The target is a DUF4358 domain-containing protein from the bacterial family Erysipelotrichaceae.

Target sequence, possibly a single domain: MKLQKILTAAMVLVSLSACRTEEPADREELTVSSIADALLECYDVPMTEEDSASLENLLRISPDSFSDAKGYLSEEQDGQLLFVAEAADDETAAEIYDAMSYYLSSLQNTASMYSPNELKMLNDGYLVTREHFVILSVCADRTAVEKQAAAIF

The starting design, a 90-residue minibinder: MYEEAVEIYENFKDYPGFLEYYKLVLEKIKDIKKKVSDYEEARQPFIEFMEEIKEKVKGKPLLFLPIKQVGFNIFEARMNDPNLTLPGEN

In silico complex, binder last:
Amino acid sequence: MKLQKILTAAMVLVSLSACRTEEPADREELTVSSIADALLECYDVPMTEEDSASLENLLRISPDSFSDAKGYLSEEQDGQLLFVAEAADDETAAEIYDAMSYYLSSLQNTASMYSPNELKMLNDGYLVTREHFVILSVCADRTAVEKQAAAIF
Amino acid sequence: MYEEAVEIYENFKDYPGFLEYYKLVLEKIKDIKKKVSDYEEARQPFIEFMEEIKEKVKGKPLLFLPIKQVGFNIFEARMNDPNLTLPGEN
């Protein structure tokens, strides 16, 4: 039975108390690595990890934007990818989200000239901000990614 | 298209292998333009060429991704403006 560690976020209902940080006494702490490892289970192709400097170059974003980040690209070169980044605050998370959104649009523009199948997968891209994590996933199984992300958060 | 290609080029021009394949892309666009002026007729040979590049850089997705993006953007830019100077063309 997977634990809802969304803070217990059951706790979304308690998000009114979000004006004060709840102490994470018995909760499993989320990290870029733990989120990425869980989401990678949804990918059915080999994925190559790319370092944060490469991710910064792809996203055209300042080096100081990430508190932590991991990027993965499909070795099949079919357009599948996973980027997971952590921001220090809401403003930086919004900047990272915008950079990922712009990058996704840029990939869609290229695919529109080249590959209808890749474009269709990109149009199903999963881009969310959860807490101070920003996730961009382009996966052949979008439904699996959504379910896994919901289980994590 | 052109502005996006410039940004990608500037961001990756020092990445190992990028310039070699980018120059092949530039030469292919030049060769296609010599033979075909119609956009739709030029597009298919360019797509086929980019598939050849994909095979040559198999296993290096961080290299292929920017080559693919810049390649299709400069192809579009050249087809729309034959006199435009593309990034790195001088």

The site on the target spans one helical patch around S54, N57 and L58, with R60 on a neighboring loop, and another from Y102 to E118. Strand and loop residues, including L73 and Q77, complete it. Every structure here is predicted, and every binding outcome is inferred from those structures rather than measured.

## K56E

Binder K56, in helix 3, has no steady contact with the target. Is the K56E variant predicted to be worse at binding than the starting design? No, they're comparable, so the starting design stays. The glutamate makes no steady contact either, which probably explains why reversing the charge matters little.

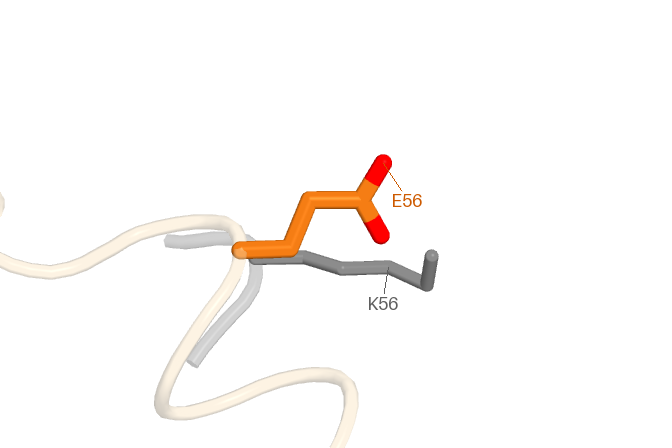
K56E, with the old side chain gray and the new one orange; target residues, blue in other close-ups, are too distant to appear. Dashes in these pictures mark polar contacts in a single prediction; the description keeps to bonds found in a majority of the models.

## I47S and F72H

Binder I47 rests against target Y114, while F72 in helix 4 covers target T110, M113 and Y114. Is the I47S/F72H variant expected to bind less or more avidly than the best design so far? Far less avidly, and it is dropped. It cannot be placed reliably on the target. Two polar replacements plausibly spoil one hydrophobic patch, though their effects can't be separated.

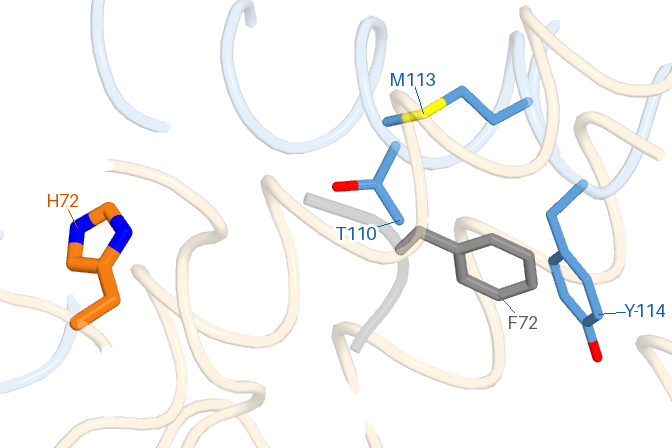
F72H laid onto the earlier design's pose, beside target T110, M113 and Y114.

## V57N and Q69N

Binder V57 grazes target Q77, and Q69 in helix 4 hydrogen-bonds to target S106 and lies against L107. Is the V57N/Q69N variant a poorer predicted binder? Yes, a poorer one. The binder's N57 gains a backbone hydrogen bond to Q77 as its G59 loses one, and N69 switches to target T110. The shorter amide may not reach its old partners, but either mutation could be responsible.

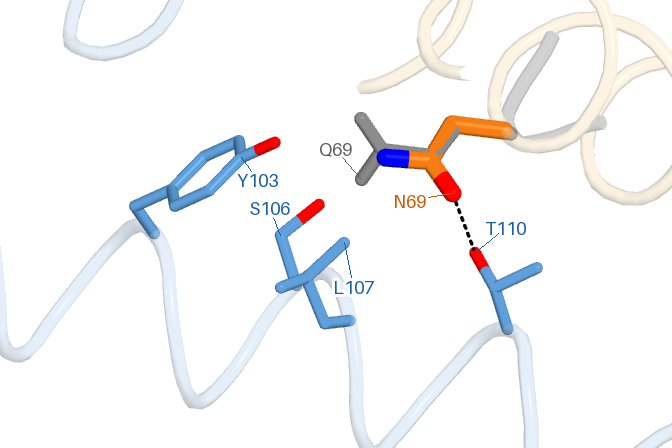
Q69N with target Y103, S106, L107 and T110.

## K54R

Binder K54, in helix 3, leans on target Q77 and hydrogen-bonds to its backbone. Would swapping in K54R improve predicted binding? No, it's a lateral change, and lysine stays. Arginine still leans on Q77 and bonds to the backbone of target E76 instead, so one long, positive side chain seems able to replace another.

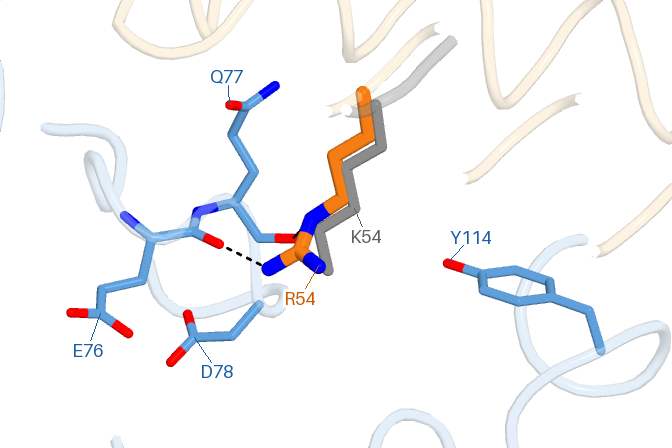
K54R with target E76, Q77, D78 and Y114.

## K54T

The same lysine, with its hold on target Q77, now becomes threonine. Is K54T modelled as worse at binding than the best design so far? Yes, worse. Threonine hardly reaches Q77, and the hydrogen bond disappears. Together with the arginine result, this suggests the position needs reach, and perhaps positive charge.

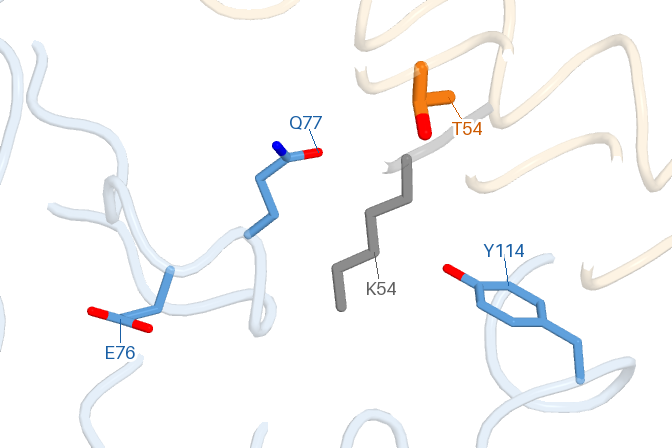
K54T with target E76, Q77 and Y114.

## M50I

Binder M50, also in helix 3, makes no lasting target contact. Should we expect the M50I variant to bind less or more avidly? More avidly by the prediction, making it the best design so far. Isoleucine just brushes target Y114, and binder K54 gains a backbone hydrogen bond to target Q77 as G59 loses one. The branched side chain may settle the helix differently, but the contacts alone explain little.

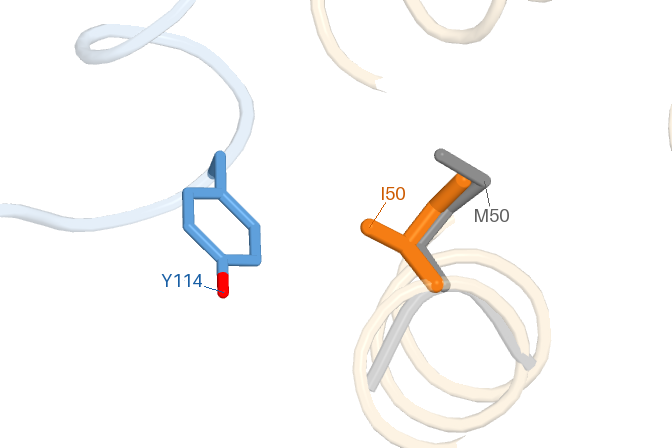
M50I beside target Y114.

## I47V and E76A

Binder I47 sits against target Y114, and binder E76 against target M113. Is the I47V/E76A variant computed to be a poorer binder? No, it is a better one, and both mutations carry forward. Valine keeps the Y114 contact, alanine only skims M113, and binder I50 now packs against Y114. Smaller nonpolar side chains may let this patch fit more closely, though neither mutation can claim the credit alone.

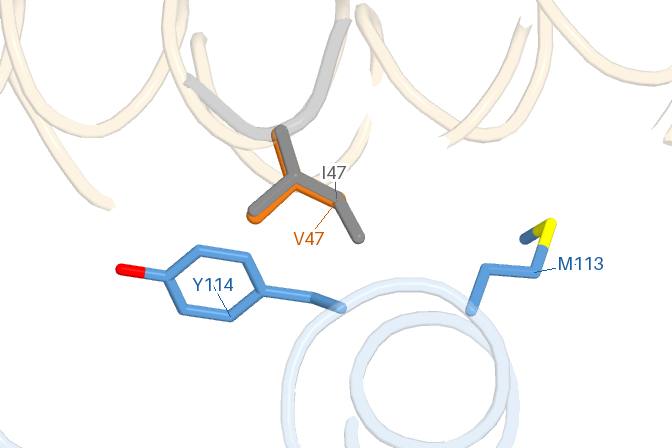
I47V with target M113 and Y114.

## E27A and V70A

Neither binder E27 in helix 2 nor V70 in helix 4 steadily touches the target. Would the E27A/V70A variant improve predicted binding? No, it's a setback. The alanines make no steady contact either, and binder E4 loses its hydrogen bond to target Y102. The cause is unclear and might lie within the binder's own fold.

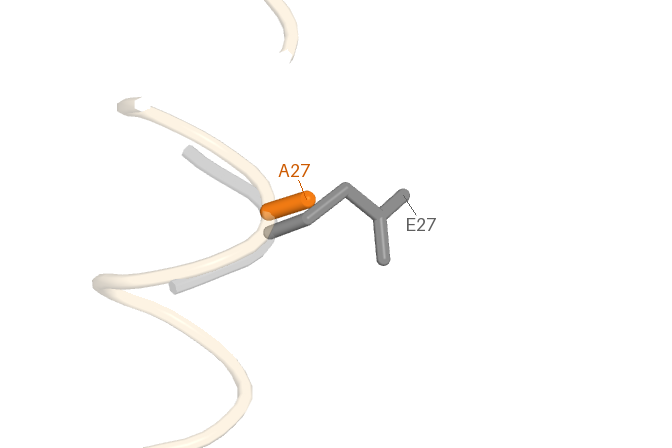
E27A, with no target residue near enough to draw.

## E7Y and P66L

Binder E7, in helix 1, forms a salt bridge with target R60, while P66 in helix 4 has no steady partner. Is the E7Y/P66L variant predicted to be worse at binding? No, it's better, and it becomes the best design so far. Tyrosine lies against target N57 and R60 and hydrogen-bonds to the N57 backbone, while leucine grazes target L58. The gain could come from the ring's broad surface, from removing a helical proline, or both.

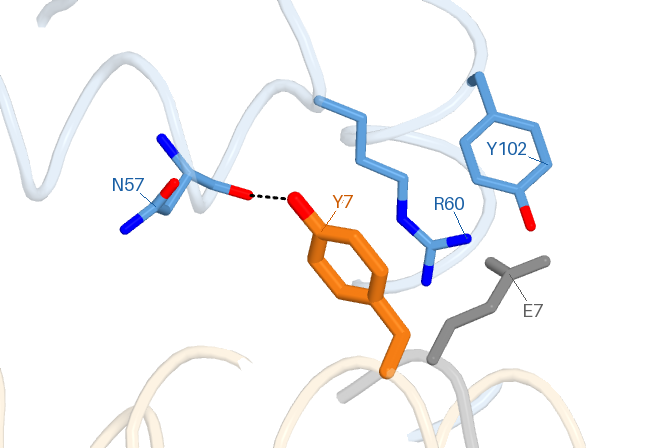
E7Y with target N57, R60 and Y102.

## K60N

Binder K60 sits in a loop, in glancing contact with target Q77. Is the K60N variant modelled to bind less or more avidly? About equally avidly, so it isn't kept. Asparagine touches Q77 just as lightly, suggesting that this side chain contributes little.

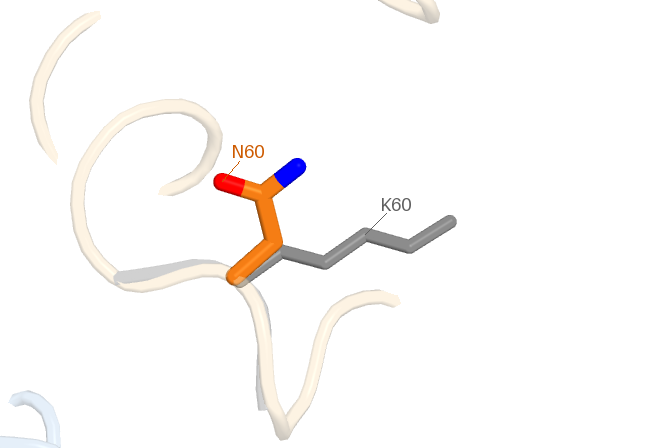
K60N, with no target residue close enough to show.

## F12R and F64L

Binder F12 in helix 1 covers target S54, N57 and L58, and F64 in helix 4 meets target Q77. Is the F12R/F64L variant a poorer predicted binder? Yes, it is. Leucine still meets Q77, but arginine keeps only N57, and binder Y7 loses its hold on that residue. Losing the aromatic cover over L58 is a likely cause, though F64L may contribute.

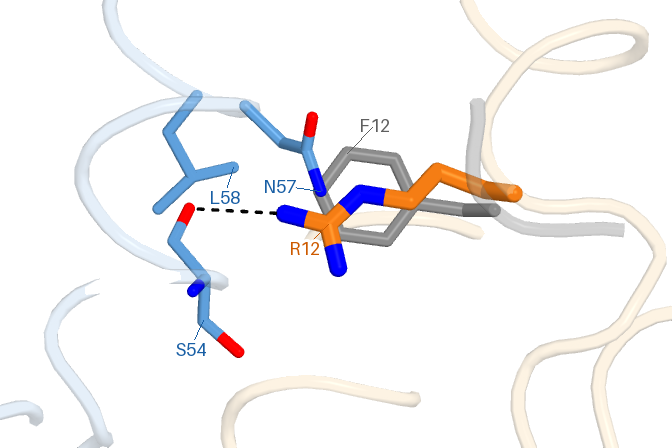
F12R with target S54, N57 and L58.

## I50E and P61A

Binder I50 presses on target Y114, and P61, at the start of helix 4, on target T48 and L73. Would switching to I50E/P61A improve modelled binding? No, it's a setback. Glutamate hydrogen-bonds to Y114, but binder E51 loses its own bond there, and alanine keeps only L73. Adjacent negative charges or the reduced packing could account for this.

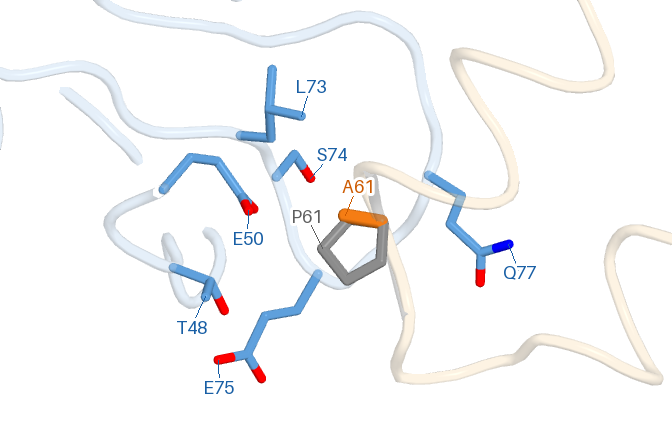
P61A with target T48, E50, L73, S74, E75 and Q77.

## Y15K

Binder Y15, in a loop, just reaches target S54. Is the Y15K variant expected to be worse at binding? No, the two are comparable, and tyrosine stays. Lysine adds a salt bridge to target D51 and a hydrogen bond to S54. Such contacts compete with water, which may be why they bring no clear gain.

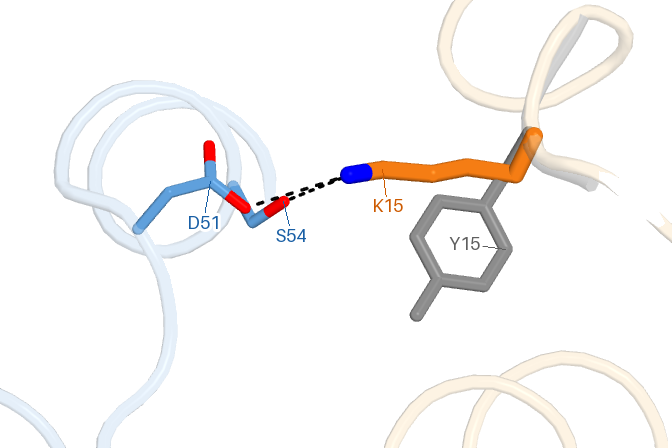
Y15K with target D51 and S54, the old binder laid onto the new pose.

## E4D and K58M

Binder E4 in helix 1 pairs with target R60 and hydrogen-bonds to Y102, while the binder's loop residue K58 skims target Q77. Is the E4D/K58M variant predicted to bind less or more avidly? About equally, and it is set aside. Aspartate preserves both interactions, and methionine only brushes target E75 and Q77. The shorter acid apparently suffices.

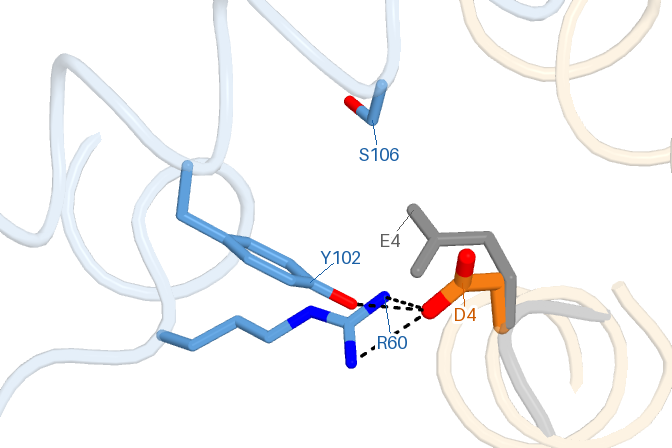
E4D with target R60, Y102 and S106.

## Y7K and V47I

Binder Y7 engages target N57 and R60, and V47 touches target Y114. Is the Y7K/V47I variant a poorer binder in the prediction? No, an equivalent one, so nothing changes. Isoleucine keeps the Y114 contact, and lysine lies against R60 despite their like charges. Binder N11 takes over the hydrogen bond to the N57 backbone, possibly compensating for the missing tyrosine.

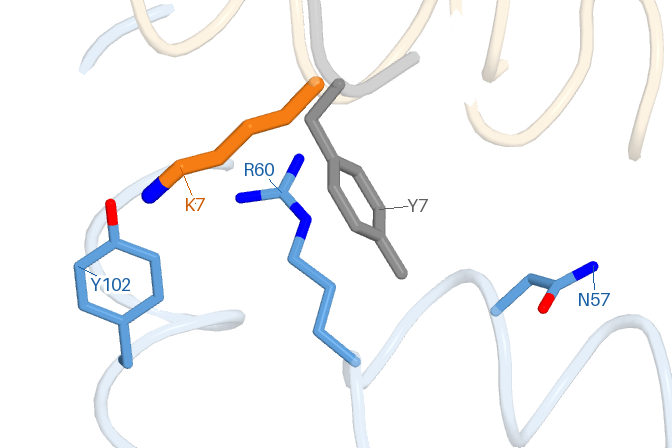
Y7K with target N57, R60 and Y102.

## A76S

Binder A76, in helix 4, lightly touches target M113. Would adopting A76S improve computed binding? No, it's a lateral change, and alanine stays. Serine makes the same faint contact, so a small side chain seems acceptable with or without a hydroxyl.

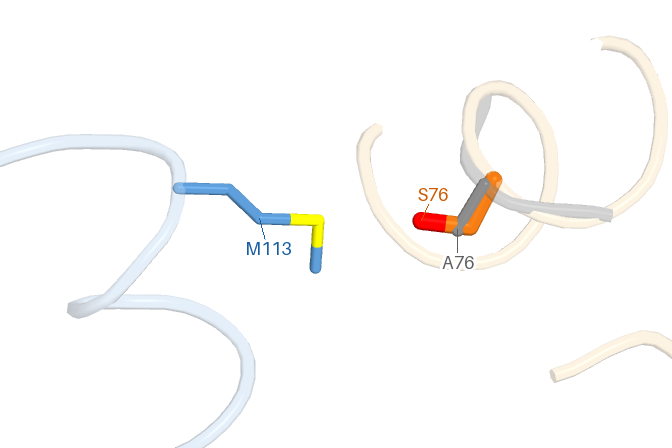
A76S beside target M113.

## Y7R and V57L

Binder Y7 lies across target N57 and R60, while V57 in helix 3 grazes target Q77. Is the Y7R/V57L variant predicted to be worse at binding? No, it's comparable, and the best design so far stands. Leucine remains marginal. Arginine sits against the positive R60 but hydrogen-bonds to target Y102, which may offset the repulsion.

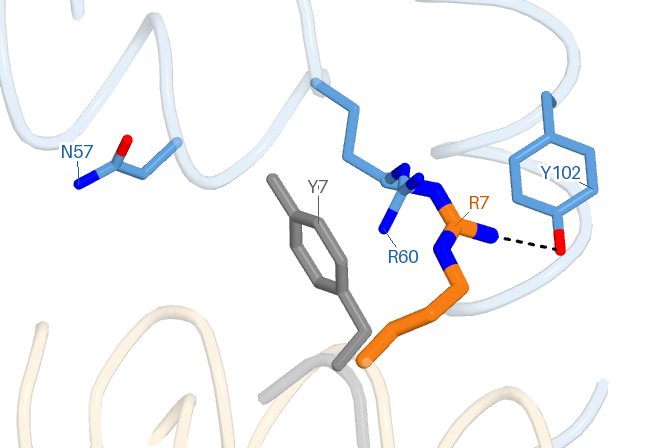
Y7R with target N57, R60 and Y102.

## E51I and L62K

Binder E51 in helix 3 touches and hydrogen-bonds to target Y114, and L62 in helix 4 nestles against target E50, L58 and L73. Is the E51I/L62K variant expected to bind less or more avidly? About equally, so neither mutation is kept. Isoleucine still contacts Y114. Lysine loses L58 but retains E50 and L73 and bonds to target S54, its long carbon chain perhaps standing in for leucine.

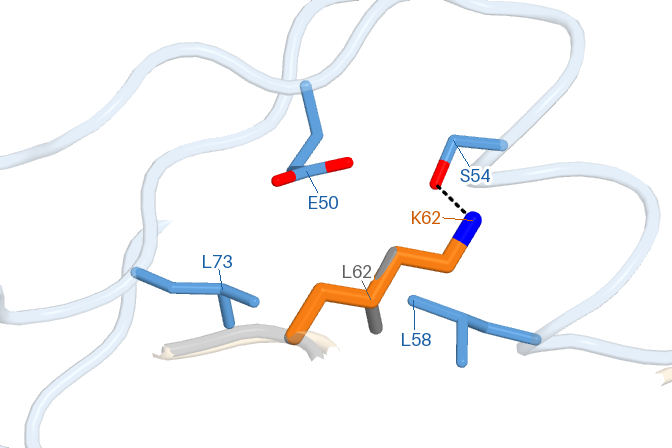
L62K with target E50, S54, L58 and L73.

## What this target wants

The best design overall carries E7Y, I47V, M50I, P66L and E76A. It is predicted to bind far better than the start, with a confidently modelled interface.

Its sequence: MYEEAVYIYENFKDYPGFLEYYKLVLEKIKDIKKKVSDYEEARQPFVEFIEEIKEKVKGKPLLFLLIKQVGFNIFAARMNDPNLTLPGEN

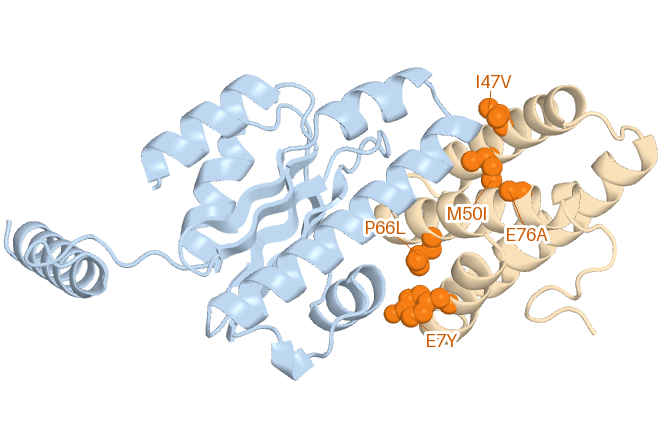
The final complex, with the target pale blue, the binder pale orange and the side chains that differ from the start as orange spheres.

The predictions favor nonpolar cover around target M113 and Y114: valine or isoleucine at binder position 47, isoleucine at 50 and phenylalanine at 72, with a small residue sufficient at 76. Nearby, binder K68 pairs with target E118, and Q69 reaches target S106 and T110.

Around target L73 and Q77, they favor keeping binder P61 and a long, positive side chain at 54. At target N57 and L58 they favor keeping binder F12, while either acid at binder position 4 can pair with target R60. Binder position 7 tolerates tyrosine, lysine or arginine, all seen alongside L66. Many of these preferences rest on paired mutations and remain tentative.

The predictions argue against making binder positions 47 and 72 polar together or shortening 54, and, less certainly, against charges at 12 or 50 and a shorter amide at 69. They also caution against assuming that residues away from the interface can be trimmed freely, or that an extra polar contact will pay off.